# A nanobody against a putative acetyltransferase

The surface this nanobody covers on its target, a putative acetyltransferase from the PVC group of bacteria, has three parts. An acidic stretch of helix and loop faces CDR1, strands bearing lysine and arginine face CDR3, and an extended segment with exposed backbone meets CDR2 and the framework.

Target sequence: MEVREIAYQSPEYQAELELRNQVLRIPLGLCVYDDPLDEEHDQWHYGLFNGQQLVGCVIALPKSPTHVKLRQMAIDASQQKSGCGRLLLTTVEQQLVGRGISSIELAARAVVAEFYEKLGYHRCGDEFVEVGIAHITMQKQLS

Starting nanobody: EVQLVESGGGVVQPGGSLRLSCVASRITYSIYMLAWYRQTPGNQRDWLATINIKGNADYADSVKGRFTVSRDNAKNTVYLQMNSLRPEDTALYYCRDIYTDYWGQGTLVTVSS

A model of the two together, with the target as the first chain:
Amino acid sequence: MEVREIAYQSPEYQAELELRNQVLRIPLGLCVYDDPLDEEHDQWHYGLFNGQQLVGCVIALPKSPTHVKLRQMAIDASQQKSGCGRLLLTTVEQQLVGRGISSIELAARAVVAEFYEKLGYHRCGDEFVEVGIAHITMQKQLS
Amino acid sequence: EVQLVESGGGVVQPGGSLRLSCVASRITYSIYMLAWYRQTPGNQRDWLATINIKGNADYADSVKGRFTVSRDNAKNTVYLQMNSLRPEDTALYYCRDIYTDYWGQGTLVTVSS
């Protein structure tokens, strides 16, 4: 499997939107096409590919020259528990260091916060609930 | 950068009501999902309510039944209606855009007899 950057409005971007819709939006009764997609042109989109098939994605939203928010982390159901989430996230972190990023924040569902903790993320409060699902803000400093 | 601006804070007697507003300063940005928090000196920020693009709302137990979050998409504004206010509701109130994790600067609410 290979991690590649996805160009905005490419065919791979359309695959990213469908993956996000299936994993992140439809289960909540939402639709990815209601997201503010025109804001995504200046964010960095990463895909995990098995050959030509997109099986995972994550977006880095630059908040400053050295700080990003990760958002829209999605792994295809067929690859759940296969280590794909770790591979995607650790590879993206390395690429972000290469871009001068020194810190990351994200909002994790509370039930999966341990996954991020094992990868060096720390809980920093600022919880919220959406559609009954508890979330917590997490941060990591990169070397 | 998206900047959020809270307004509507002030001084009110116990049992009174206030309506807070949160608006995005950039006219091309539509608020997708927004949460309200409050903070008292020496404490972490407490989550109060969240509203998503569909208008689905979630509330902390401490404010359920007294506070209502709503949105007016035509004005790109999210509201927090606070009823039956108590002295323990005295705090600095913040809105947070969950999509970007940008925060407003806060608006002060004081509930005093």

All structures here are predicted, and every verdict on binding comes from scoring those models rather than from measurement. Numbering runs sequentially along each chain and follows no antibody scheme. Mutations are always in the binder, and each mutant is built on and compared with the running best, initially the starting nanobody.

## CDR1 position 32 and the other loops

What happens when Y32→D, N52→S and Y99→L are combined? The mutant is strongly disfavored by the calculation. Binder Y32 originally hydrogen-bonds to target R25 and D35 and lies against D34, D35 and P36. In CDR3, binder Y99 rests on target P36, L61 and R71, while N52 in CDR2 only grazes the target. The mutant cannot be placed reliably, so its contacts are unknown, though an aspartate beside the acidic patch could be repelled.

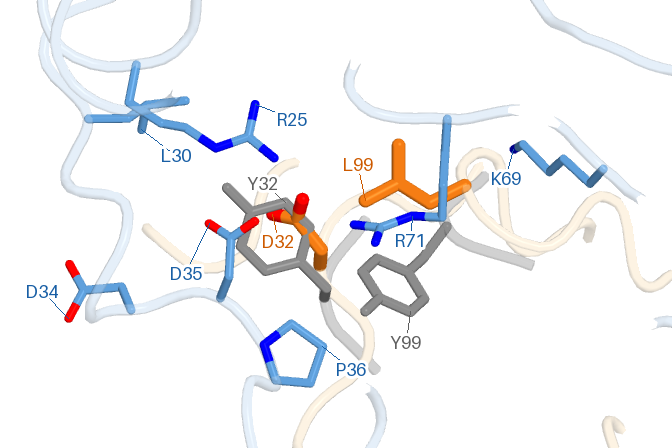
Y99→L and Y32→D, overlaid on the earlier pose near target R25, D35, P36 and R71, with old side chains gray, new ones orange and target residues blue. These views use one predicted model apiece and draw its polar contacts as dashes; some don't hold up in repeat predictions, and the text doesn't count them.

How do T28→F, Y32→G and I98→L fare? They are predicted to destabilize the complex greatly, and again no dependable pose emerges. Binder T28 only brushes target E39, whereas I98 touches target F128 and bonds to K69 through its own backbone. Glycine removes the whole side chain at 32, a plausible cause that this triple change cannot isolate.

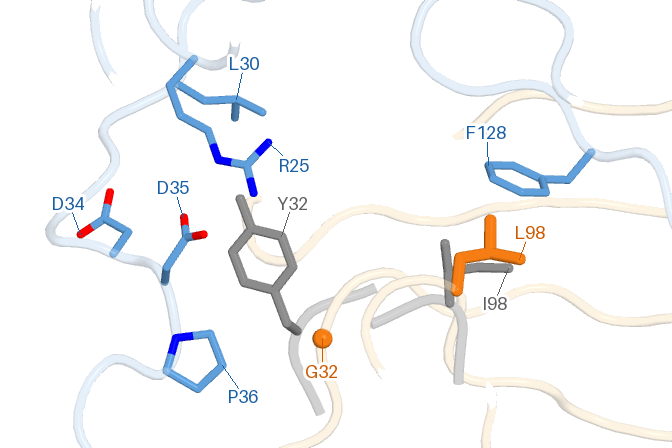
Y32→G and I98→L, overlaid on the earlier pose near target R25, D35 and F128.

What does Y32→F do alone? It is far inferior by the score. The ring still lies against target R25, D34 and D35, but both hydrogen bonds disappear, as does the salt bridge from binder R26 to target E39. Only a hydroxyl has been removed, which suggests that this group anchors CDR1 between the target's opposite charges.

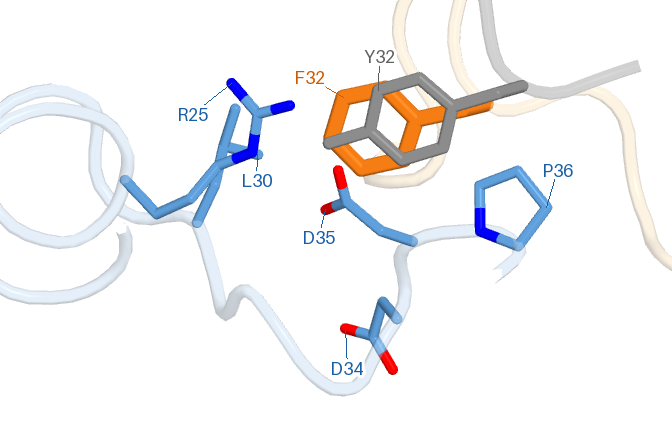
Y32→F beside target R25, D34, D35 and P36.

## Charged contacts and the end of CDR3

What follows from D58→T, R96→S and D101→E? The calculation disfavors them heavily and yields no trustworthy pose. In the running best, binder D58 hydrogen-bonds to the backbone of target V131 and G132, R96 bonds to target T137 and the D126 backbone, and D101 forms a salt bridge with target K69. Several polar links are altered at once, so no single mutation can be blamed.

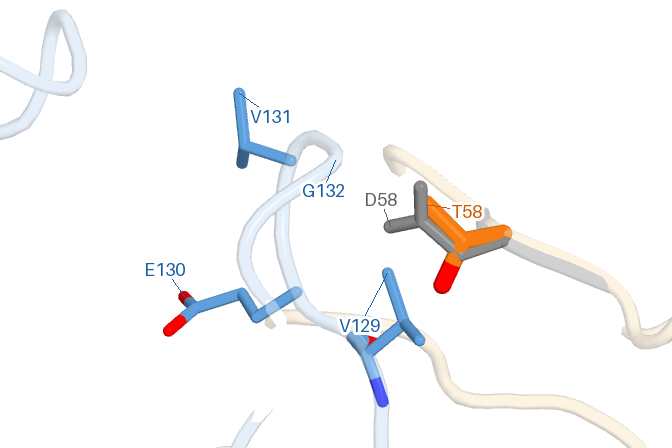
D58→T, overlaid on the earlier pose near target V129, E130, V131 and G132.

What is the effect of R26→F in CDR1? It is predicted to destabilize the complex. The arginine forms a salt bridge with target E39, while phenylalanine, which has no charge to offer, finds no lasting contact.

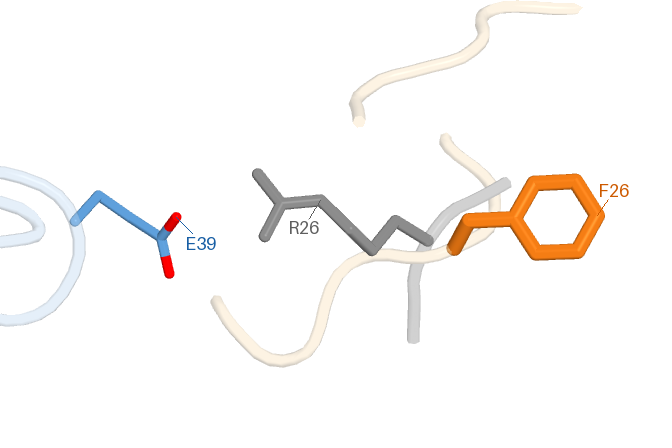
R26→F near target E39.

And R26→Y? This mutant is also inferior by the score. Tyrosine could donate a hydrogen bond, yet it too fails to engage the target steadily. Both results suggest that target E39 is better served by a long, positive side chain.

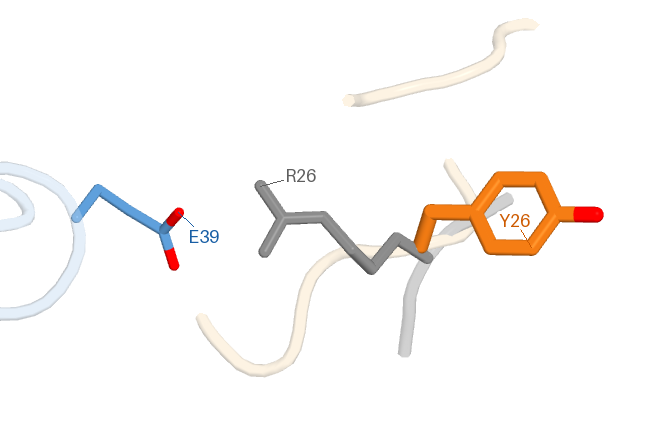
R26→Y near target E39.

How does Y102→L in CDR3 compare? It is disfavored by a wide margin. The tyrosine rests against target K63, and leucine loses that contact. Binder Y99 also trades its backbone bond to target K69 for a hydrogen bond to E40, hinting that the mutation disturbs the wider loop.

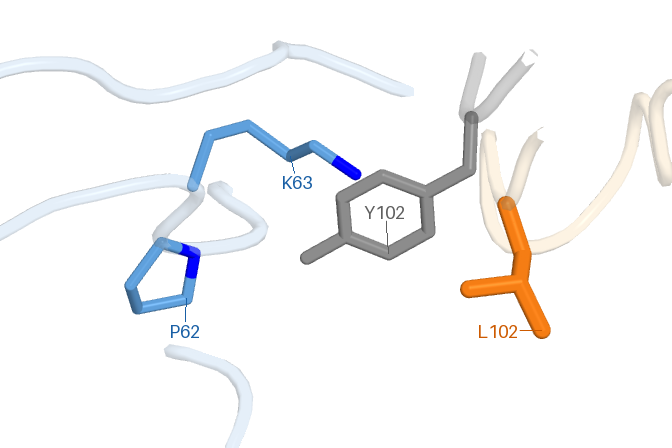
Y102→L near target P62 and K63.

## The acidic patch and the basic strands

What does S30→R in CDR1 bring? It is predicted to stabilize the complex, and it joins the running best. Serine has no lasting target contact, while arginine reaches far enough to hydrogen-bond to the backbone of target D34. Its positive charge probably suits this acidic stretch too.

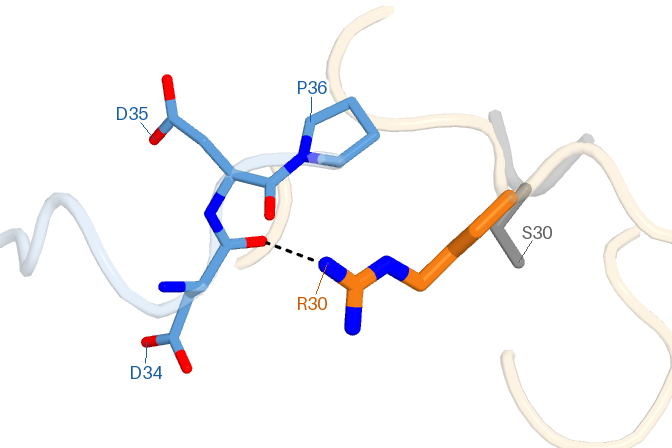
S30→R beside target D34, D35 and P36.

What about M33→I, I98→T and Y99→D together? The mutant is superior by the score, and all three mutations are carried forward. Binder I33 still touches target E130, and T98 keeps the contacts with target K69 and F128. At 99, tyrosine's contacts with target P36, L61 and R71 and its hydrogen bond to Q43 give way to a salt bridge with R71 and a backbone bond to K69. Binder R30 also settles against target P36. Charge pairing is an attractive explanation, but the credit belongs to the set.

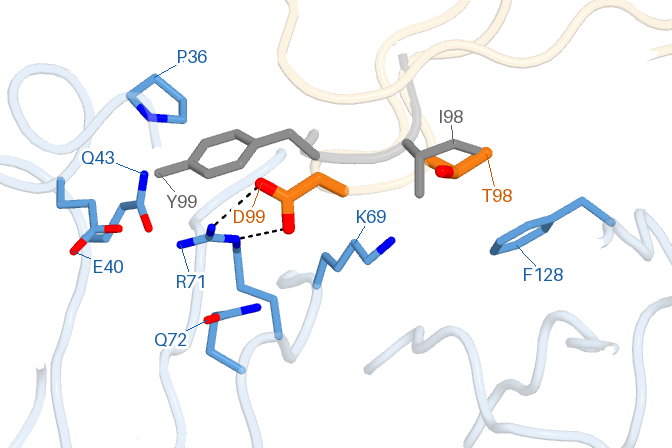
Y99→D and I98→T among target P36, K69, R71 and F128.

Where does D101→S leave the design? The score is essentially unchanged, and the running best keeps its aspartate. That residue pairs with target K69 but sits close to the like-charged E105. Serine gives up the salt bridge, hydrogen-bonds to target E105 and retains the backbone bond to K63, while binder R96 gains a salt bridge with E105. The gains and losses appear to cancel.

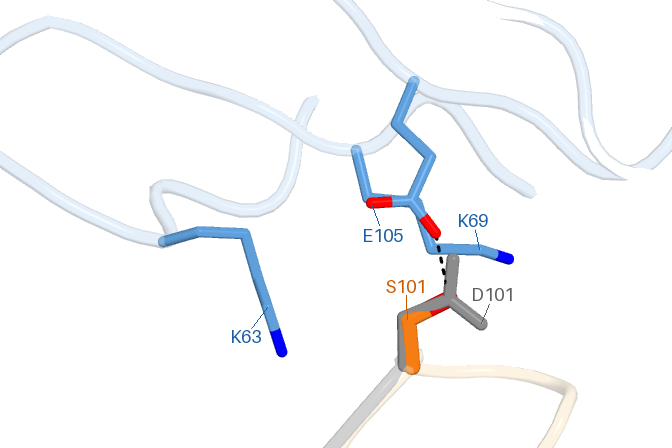
D101→S beside target K63, K69 and E105.

## Across the three CDRs

What comes of R30→E, Y32→A and T50→I? A large destabilization is predicted, with no reliable placement of the binder. R30 had bonded to the backbone of target D34 and D35, Y32 to target R25 and D35, and T50 in CDR2 to the backbone of target V129. None of the replacements is a side-chain hydrogen-bond donor, and glutamate brings negative charge toward an acidic surface, so several causes are possible.

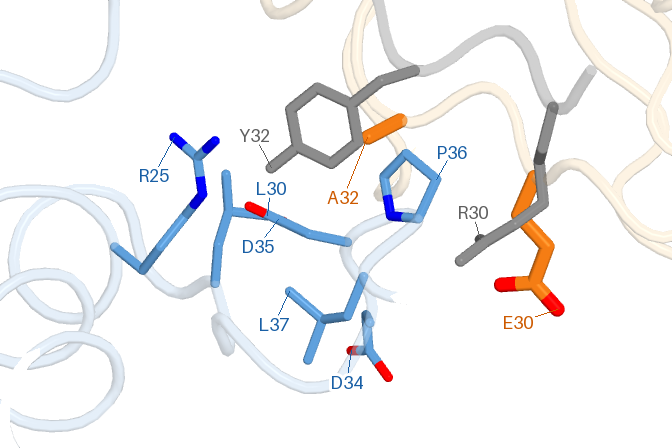
Y32→A and R30→E, overlaid on the earlier pose near target R25, D34, D35 and P36.

How are T50→F, I53→Q and T100→V judged? They are disfavored by the calculation. Binder F50 lies against target F128, V129 and E130 but lacks threonine's bond to the V129 backbone. Binder Q53 skims target L30 and D34, and V100 keeps its contacts with target L61 and K63 while adding R71. Meanwhile, binder R30 loses its hold on target D34, D35 and P36. The added packing seems not to repay the lost hydrogen bonds.

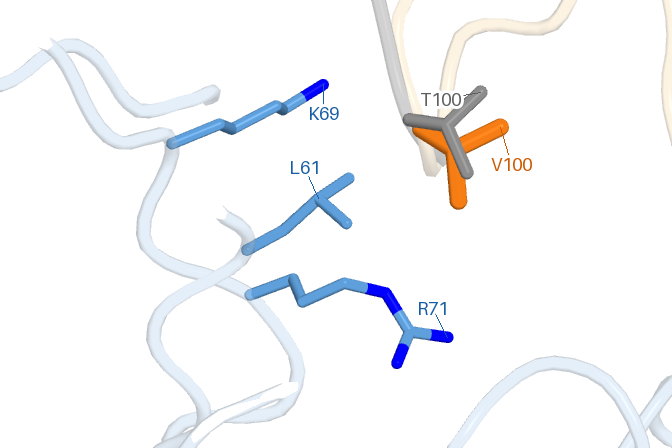
T100→V beside target L61, K69 and R71.

What results from T28→N, Y32→L and D58→W? The mutant is much inferior by the score. Binder N28 loses a faint contact with target E39. Binder L32 still touches target D35 and P36, and W58 touches E130 and V131, but the hydrogen bonds from both positions are gone. Hydrophobic contact again looks like a poor substitute, although the individual costs cannot be separated.

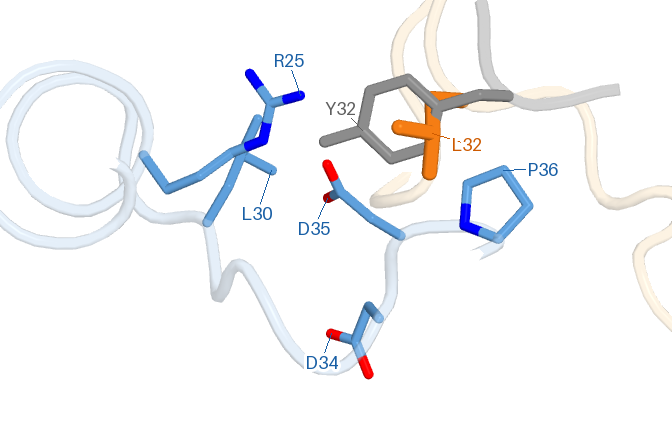
Y32→L beside target R25, D34, D35 and P36.

What do N52→V, R96→N and Y102→R do? They are predicted to destabilize the complex substantially. Binder V52 gains firmer contact with target V131, but N96 loses arginine's links to target D126, F128 and T137, probably for lack of reach. Binder R102 only grazes the like-charged target K63, and binder R30 and Y32 both lose their bonds to target D35. The damage cannot be assigned to one mutation.

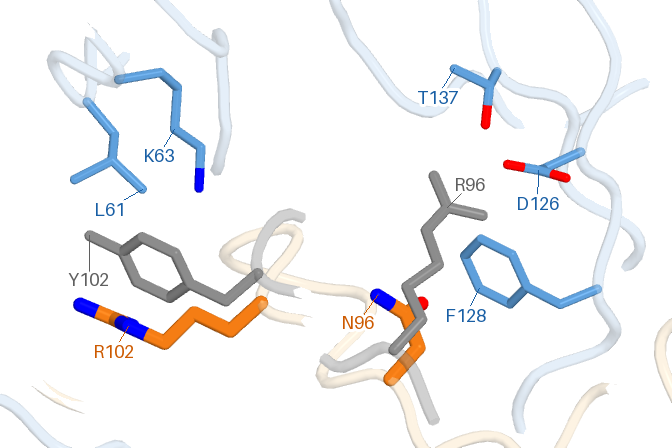
R96→N and Y102→R near target K63, D126, F128 and T137.

How does Y102→F perform? It is about level by the score, and tyrosine stays in the running best. Phenylalanine makes only slight contact with target K63, so that contact does not explain why it is tolerated when leucine is not. The aromatic ring may support the loop's shape, while the hydroxyl seems dispensable.

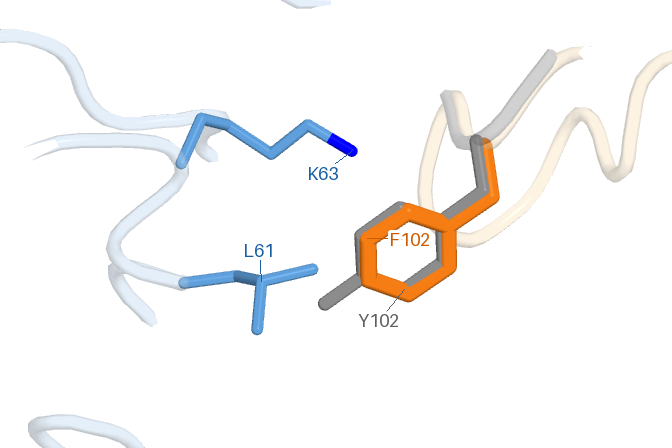
Y102→F near target L61 and K63.

## What this target wants

The overall best design carries S30→R, M33→I, I98→T and Y99→D, and the calculation favors it strongly over the start, with a confidently predicted interface.

Final sequence: EVQLVESGGGVVQPGGSLRLSCVASRITYRIYILAWYRQTPGNQRDWLATINIKGNADYADSVKGRFTVSRDNAKNTVYLQMNSLRPEDTALYYCRDTDTDYWGQGTLVTVSS

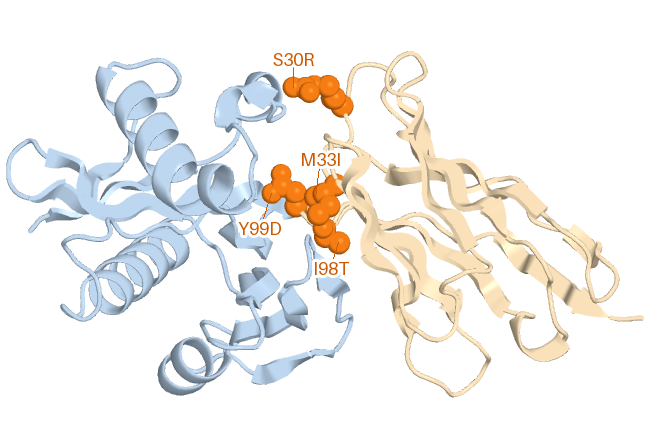
The final complex, with the target pale blue, the binder pale orange and the side chains that differ from the start as orange spheres.

At the acidic patch, the predictions favor arginine at binder 26 for target E39, arginine at 30 for the backbone of target D34 and D35, and tyrosine at 32 to bridge target R25 and D35. Single mutations support all three choices. Avoid aromatic replacements at 26 or losing the hydroxyl at 32.

Against the basic strands, the predictions favor aspartate at binder 99, facing target R71, in combination with I33 and T98. Binder 101 accepts either aspartate or serine. Position 102 does best with an aromatic ring, and leucine should be avoided there.

Along target D126 to G132, the best model relies on backbone hydrogen bonds from binder Y37, T50, D58 and R96, supported by framework R45, W47 and W103. The evidence here is weaker, since 50, 58 and 96 change only in combinations and these framework residues are untested. Overall, the predictions favor matched charges and well-placed hydrogen bonds over trading them for hydrophobic bulk.